Student: The target is Arabidopsis thaliana exosome complex component RRP4 homolog: MVMRKLQLPLSQTQKVRFERAIERLQSLSSSANSDASVIVTDSIPVNHDDAFLKGHGTSEVDGELLATVCGVVERVDKLVYVRTLRARYKPEVGDIVVGRVIEVAQKRWRVELNFNQDGVLMLSSMNMPDGIQRRRTSVDELNMRNIFVEHDVVCAEVRNFQHDGSLQLQARSQKYGKLEKGQLLKVDPYLVKRSKHHFHYVESLGIDLIIGCNGFIWVGEHVEVRDPMAIDDQKDEEMISSSSTGKEQSHIPLETRQTICRIGNAIRVLSNLGFTVTLEVIMETVNLSNSKNIDIHDMLGSEFHVVVAENEAERRRTKRKK

The starting nanobody, numbered sequentially, is: QVQLVESGGGLVQAGGSLRLSCAASGRTFSYYGMAWFRRAPGKEREFVAAITWSGDSTFYTDSVKGRFTISRDHAKNTVSLQMNSLRPEDTAVYYCAAQSYWLEDYSEYDYWGQGTRVTVSA

Backbone model:
Amino acid sequence: MVMRKLQLPLSQTQKVRFERAIERLQSLSSSANSDASVIVTDSIPVNHDDAFLKGHGTSEVDGELLATVCGVVERVDKLVYVRTLRARYKPEVGDIVVGRVIEVAQKRWRVELNFNQDGVLMLSSMNMPDGIQRRRTSVDELNMRNIFVEHDVVCAEVRNFQHDGSLQLQARSQKYGKLEKGQLLKVDPYLVKRSKHHFHYVESLGIDLIIGCNGFIWVGEHVEVRDPMAIDDQKDEEMISSSSTGKEQSHIPLETRQTICRIGNAIRVLSNLGFTVTLEVIMETVNLSNSKNIDIHDMLGSEFHVVVAENEAERRRTKRKK
Amino acid sequence: QVQLVESGGGLVQAGGSLRLSCAASGRTFSYYGMAWFRRAPGKEREFVAAITWSGDSTFYTDSVKGRFTISRDHAKNTVSLQMNSLRPEDTAVYYCAAQSYWLEDYSEYDYWGQGTRVTVSA
């Protein structure tokens, strides 16, 4: 999903609240703000003695040119406009990424990652579904669609760069592979920071959260990593047989679906506001929605965006005093 | 708590076109995944087309690809199905459906409309 323009139908009260929250956030980060980067309501310096043209993402209020979207101010001749940050993913070897399969090709899958070119996951660069390390055969090539098909969401690691500039991916750990029973969220890569931990388990909710370095985020039902030896030793064959018939395995409890959607909507709101997306901020936003008694269906509304902006301003103020 | 109301059905000659519309009420529409299904006489309900809540991905059953187009309008809280090059086998009651808690690989639909009849004469 491409970054959304922030077009909220705000009431006058909501506008005042939102503007106050934004002003507070700006004051807390004023030393970092340059003349090239702006957020909503930032003043854009212009020489009023010279003729200039207002472009996209700008609005004139009381003789002052203001940004109406987040982005980078650009000046071409007399035109002043804000180009939204559509920064593509800038890969590094070892990055954890989440992507969507767009093609099943010979011996490889192409994966969309918001990069200049697609990611390439070779059949030889992943664990086989049976878990046995072996040379890939012609039968394996014919059965590639049993592993991944178009539109599947996958988690992988950046292994290298190919000569043509494409990304070579690998998925040789049990934590990589196909992602099911969840949502894929696409945020701009600059909202995600590389860290030690991109895989998160929210145990209290039974949810896995994978924050890809490319800005693709997965929220899904927790999946236990299987240990084949532990399963084979003591597990009831009835359990294994039941899973092999498999027909009811697609059901996800309503509570779990609601939780995934609430977390997903929290990420969408944070992305719309241009806030850095971390586990801490996501969960604070989820908790805020619960404490304000905001229904999942209302989280993408104007009021909750204002509430989240206000909360972030207060969170940063409080954090500063510690 | 979502109510779905279909409209735009009717009688049309083979080769003709119809545009179905589905209006949602009661809740914020922008969050739902939406789909069209159809049920021909004596047959089970079958999938026709789906659109993601963002509108950026669409899916079609093979028999309608290239002829039918699904679209949505968040401002009007509507989903539309433009049906071109209609054939007698497209004759069915068409149902609008919605997913409240959309997931990438979840195919169950929580809300259904009453249906609108489409009849394609030879």

Tutor: All structures and effects described here are a model's predictions, plausible but unmeasured.

Student: What do p.Ser57Tyr and p.Ser100Ala do to the binder?

Tutor: They are predicted to be helpful, and both are kept. Ser57 has no stable partner, whereas the longer Tyr57 lies against target Arg100 and hydrogen-bonds to it and target Lys186. Ala100 gains a backbone hydrogen bond to target His297. Either edit could be responsible.

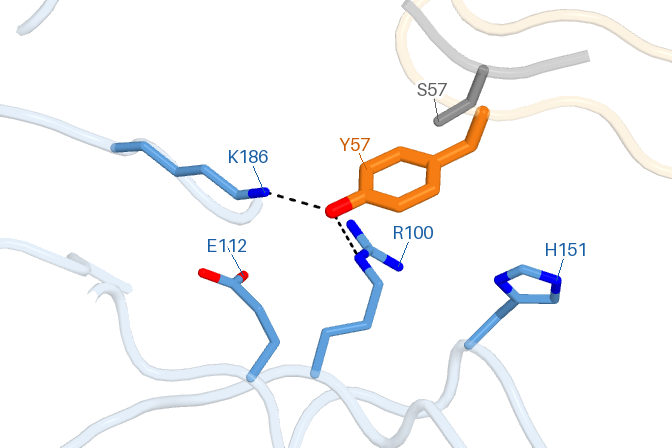
The edit p.Ser57Tyr (old side chain gray, new orange) beside target Arg100 and Lys186 (blue). Here and below, any dashes link polar atoms that lie close in one sampled model; the text follows the consensus of the predictions, so the two can differ.

Student: What about p.Tyr57His, p.Glu104Phe and p.Asp105Gly?

Tutor: This design ranks about the same and is not kept. His57 still hydrogen-bonds to target Arg100. Phe104 gives up a salt bridge to that arginine but stays against target Val153 and Trp218. Gly105 removes a negative charge near target Asp152 and Glu180. Gains and losses may cancel.

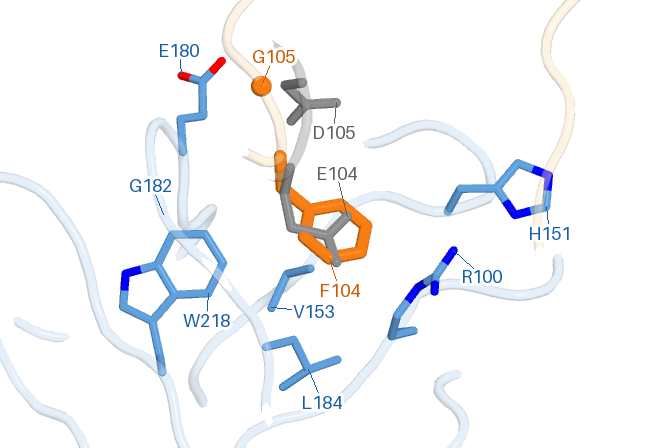
The edits p.Glu104Phe and p.Asp105Gly, with target Arg100, Val153, Glu180 and Trp218.

Student: And p.Tyr57Ser, p.Ala100Ser and p.Trp102Tyr?

Tutor: They are predicted to be harmful. Ser57 loses the tyrosine's contacts with target Arg100 and Lys186, while Tyr102 keeps a backbone bond to target Gln183 but no longer rests against it. Undoing the earlier pair plausibly contributes.

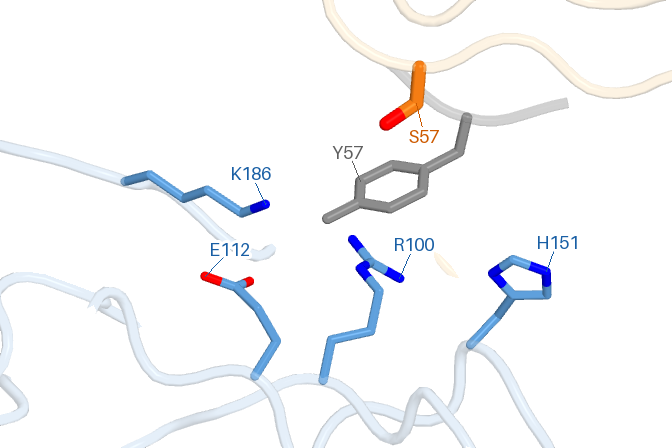
The edit p.Tyr57Ser, with target Arg100 and Lys186.

Student: How do p.Tyr57Glu and p.Ala100Pro fare?

Tutor: The design ranks far worse. The binder cannot be placed reliably on the target, so contacts cannot explain why.

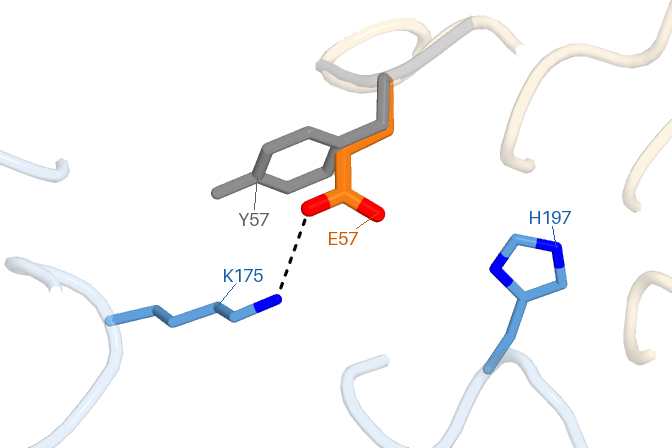
The edit p.Tyr57Glu, with the old binder overlaid on the new pose, near target Lys175 and His197.

Student: What happens with p.Tyr57Ser, p.Ala100Ser and p.Glu104Met?

Tutor: These are probably harmful. Met104 still touches target Val153 and Trp218 but cannot form the salt bridge to target Arg100. Ser57 hydrogen-bonds to that arginine without the ring's packing.

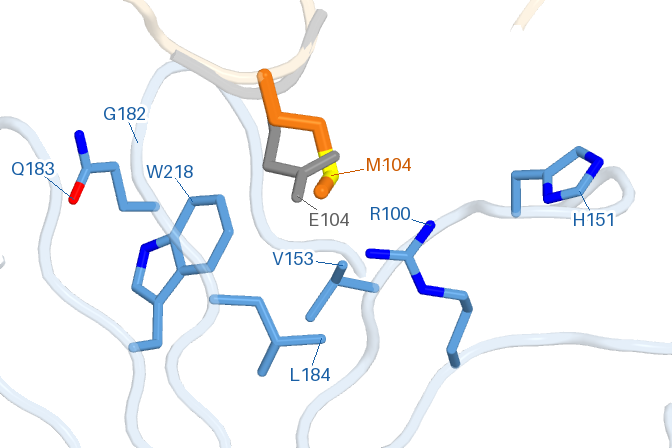
The edit p.Glu104Met, with target Arg100, Val153 and Trp218.

Student: And p.Tyr57Ser, p.Ala100Pro and p.Asp105Thr?

Tutor: Binding is predicted to be slightly worse. Neutral Thr105 replaces a like-charge pairing with a hydrogen bond to the backbone of target Lys181, and the backbone bond at binder position 100 moves from target His297 to Arg257. Losing Tyr57's contacts may outweigh any gain.

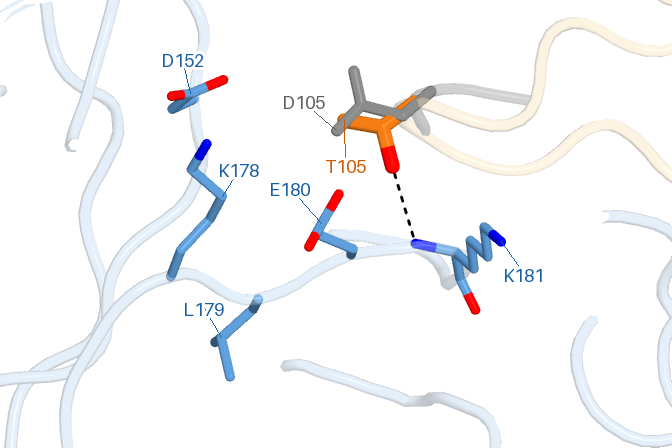
The edit p.Asp105Thr, with target Asp152, Glu180 and Lys181.

Student: What about p.Phe59Tyr and p.Asp105Gly?

Tutor: This ranks slightly better and becomes the best design so far. Either ring at binder position 59 rests on target His151. Gly105 only grazes the target, but removing aspartate plausibly eases repulsion from target Asp152 and Glu180.

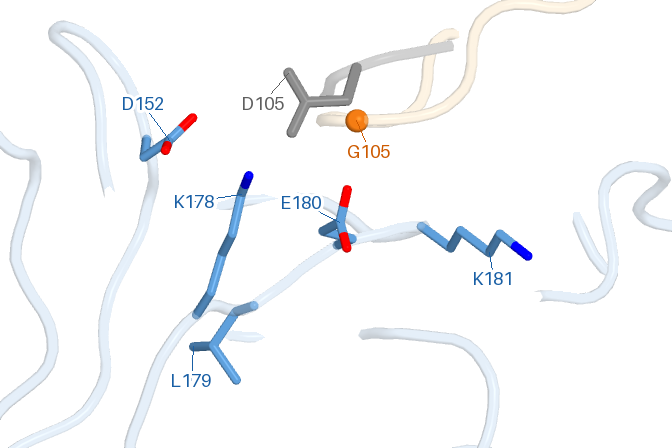
The edit p.Asp105Gly, with target Asp152, Glu180 and Lys181.

Student: How about p.Tyr31Ser, p.Tyr59Gln, p.Glu104Tyr and p.Gly105His?

Tutor: Together they are predicted to be harmless, with no gain, and are not kept. Ser31 hydrogen-bonds to target His297, and His105 to target Asp152. Against that, Gln59 loses target His151, and Tyr104 forfeits the salt bridge while staying against target Val153 and Trp218.

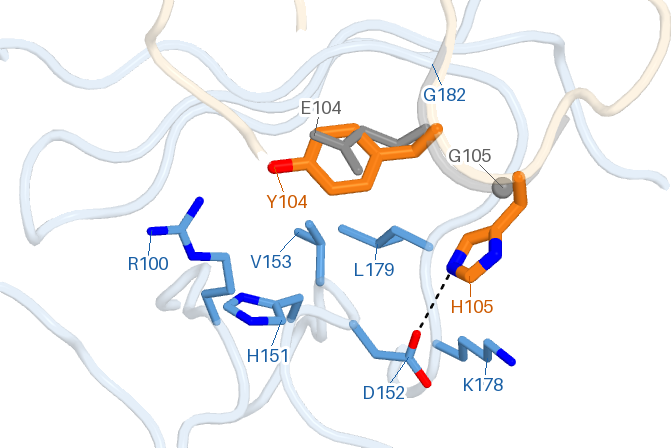
The edits p.Glu104Tyr and p.Gly105His, with target Arg100, Asp152 and Val153.

Student: And p.Tyr57Gln, p.Tyr59His, p.Trp102Ile and p.Tyr106Ile?

Tutor: That design is predicted to bind worse. Gln57 and His59 lose hold of target Arg100 and His151. Tyr106 spans target His251, Ile252 and Arg257, whereas Ile106, lacking a ring and hydroxyl, touches only target Ser250. Ile102 retains the backbone bond to target Gln183. No single loss can be blamed.

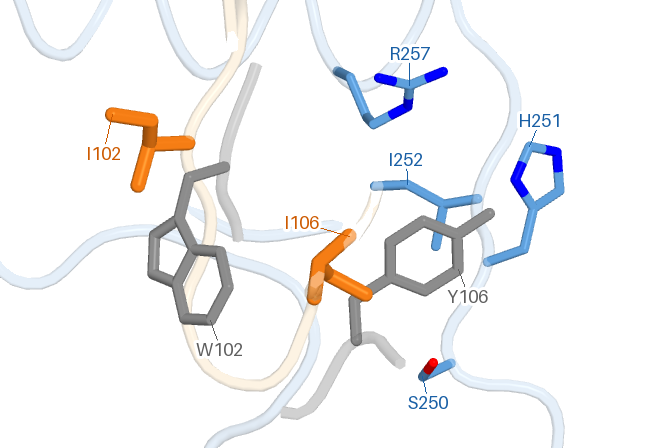
The edits p.Tyr106Ile and p.Trp102Ile, with target Ser250, His251, Ile252 and Arg257.

Student: What comes of p.Thr52Ser, p.Trp53Asp, p.Tyr57Glu, p.Ala100Pro and p.Glu104Phe?

Tutor: The design ranks far better, and all five are carried forward. Glu57 takes over the salt bridge to target Arg100 from Glu104. Phe104 keeps the backbone bonds to target Lys181 and Gly182, and its nonpolar ring may suit target Val153 and Trp218 better than a charge does. Pro100 keeps a backbone bond to target Arg257 and may stiffen the CDR3 loop. Asp53 loses tryptophan's contact with target Arg268, and binder position 52 has no stable partner either way.

Glu57 and Pro100 rank far worse as a pair in the earlier background, so their effect apparently depends on the surrounding sequence.

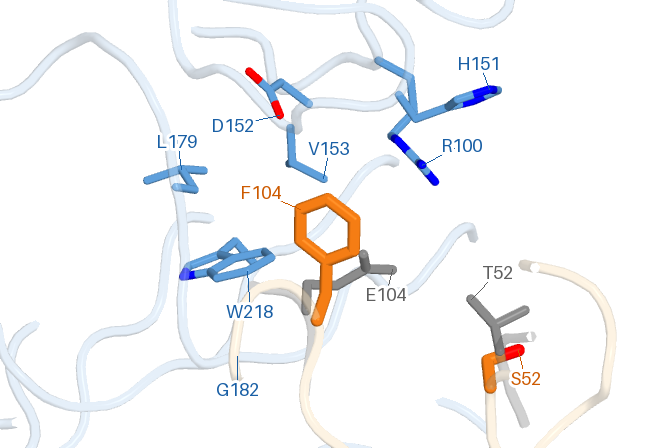
The edits p.Glu104Phe and p.Thr52Ser, with target Arg100, Val153, Gly182 and Trp218.

Student: What about p.Tyr31His, p.Glu57Tyr and p.Tyr111Ser?

Tutor: They rank about level with the best design so far, which stands. Tyr31 reaches target Cys261, Asn265, Ile296 and His297; His31 keeps only the last. Tyr57 trades the salt bridge for packing against target Arg100 and His151, perhaps compensating. Binder position 111 makes no lasting contact.

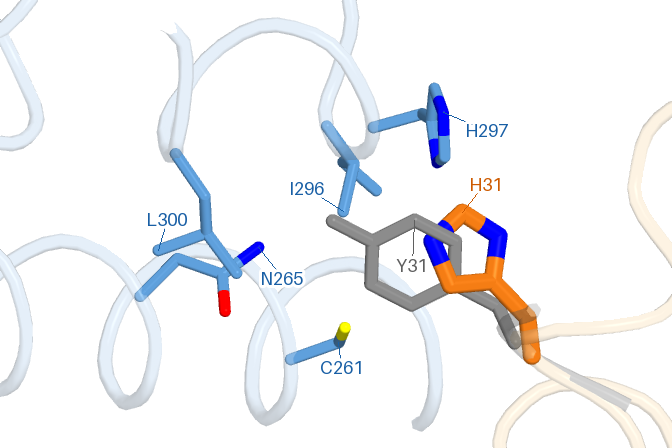
The edit p.Tyr31His, with target Cys261, Asn265, Ile296 and His297.

Student: And p.Pro100Gln alone?

Tutor: It is predicted to be harmful. Gln100 keeps the backbone bond to target Arg257 and adds contact with target Leu254, but binder Tyr31 loses its contact with target Cys261 and its hydrogen bonds to target Asn265 and Ile296. Proline may help here by holding the loops in shape.

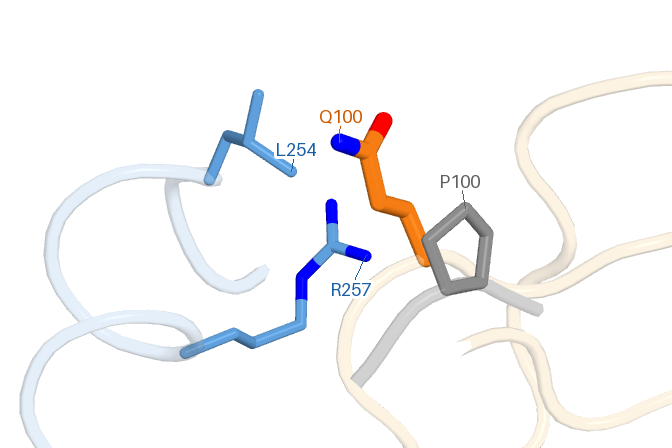
The edit p.Pro100Gln, with target Leu254 and Arg257.

Student: How do p.Glu57Tyr, p.Gln99Glu and p.Ser107Asp fare?

Tutor: Predicted binding is about unchanged, and they are not kept. Tyr57 again substitutes packing for the salt bridge. Glu99, like the glutamine, only brushes target Arg257, and Asp107 scarcely reaches target Gln249, so the new charges seem to add little.

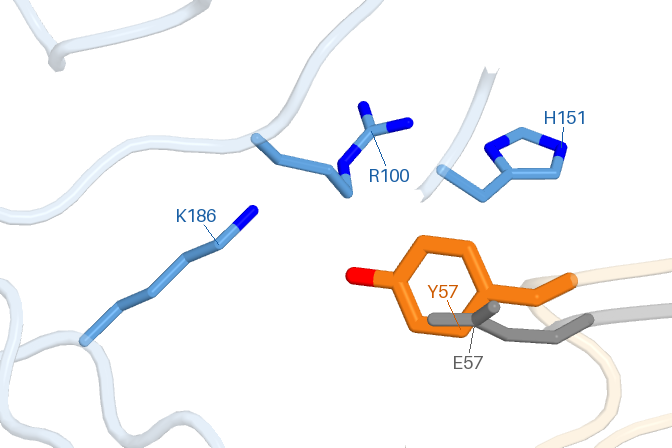
The edit p.Glu57Tyr, with target Arg100, His151 and Lys186.

Student: What does p.Tyr32His do?

Tutor: It is predicted to be harmless but no better, and is left out. Neither side chain steadily touches the target, which probably explains the tolerance.

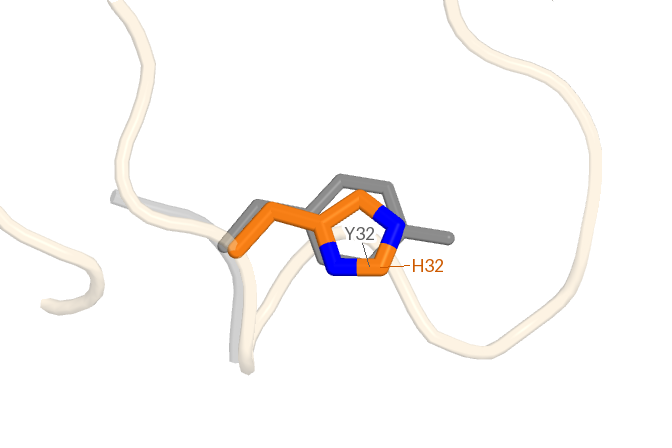
The edit p.Tyr32His, with no target residue close enough to draw.

Student: Which design is best overall?

Tutor: The one carrying p.Thr52Ser, p.Trp53Asp, p.Ser57Glu, p.Phe59Tyr, p.Ser100Pro, p.Glu104Phe and p.Asp105Gly. It ranks far better than the start, with a confidently predicted interface: QVQLVESGGGLVQAGGSLRLSCAASGRTFSYYGMAWFRRAPGKEREFVAAISDSGDETYYTDSVKGRFTISRDHAKNTVSLQMNSLRPEDTAVYYCAAQPYWLFGYSEYDYWGQGTRVTVSA

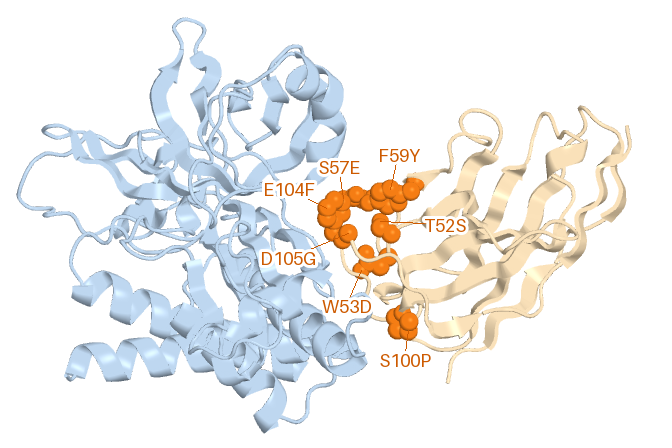
The whole final complex, target pale blue and binder pale orange, with side chains that differ from the start as orange spheres.

Student: What does this target want from a binder?

Tutor: The predictions favor aromatic and nonpolar side chains around target Arg257, supplied by binder Tyr101, Leu103 and Tyr106, with Asp110 pairing with its charge. That rests mainly on contacts, since only Tyr106 among these is ever edited. Binder Tyr31 and Arg27 extend the interface to target His297 and Asp298.

They also favor a combination in the binder: a nonpolar ring at 104 against target Val153 and Trp218, glutamate or tyrosine at 57 to meet target Arg100, and proline at 100. They lean against an acid at binder position 105 near target Asp152 and Glu180, and disfavor swapping that proline for glutamine or replacing several contacting aromatics at once.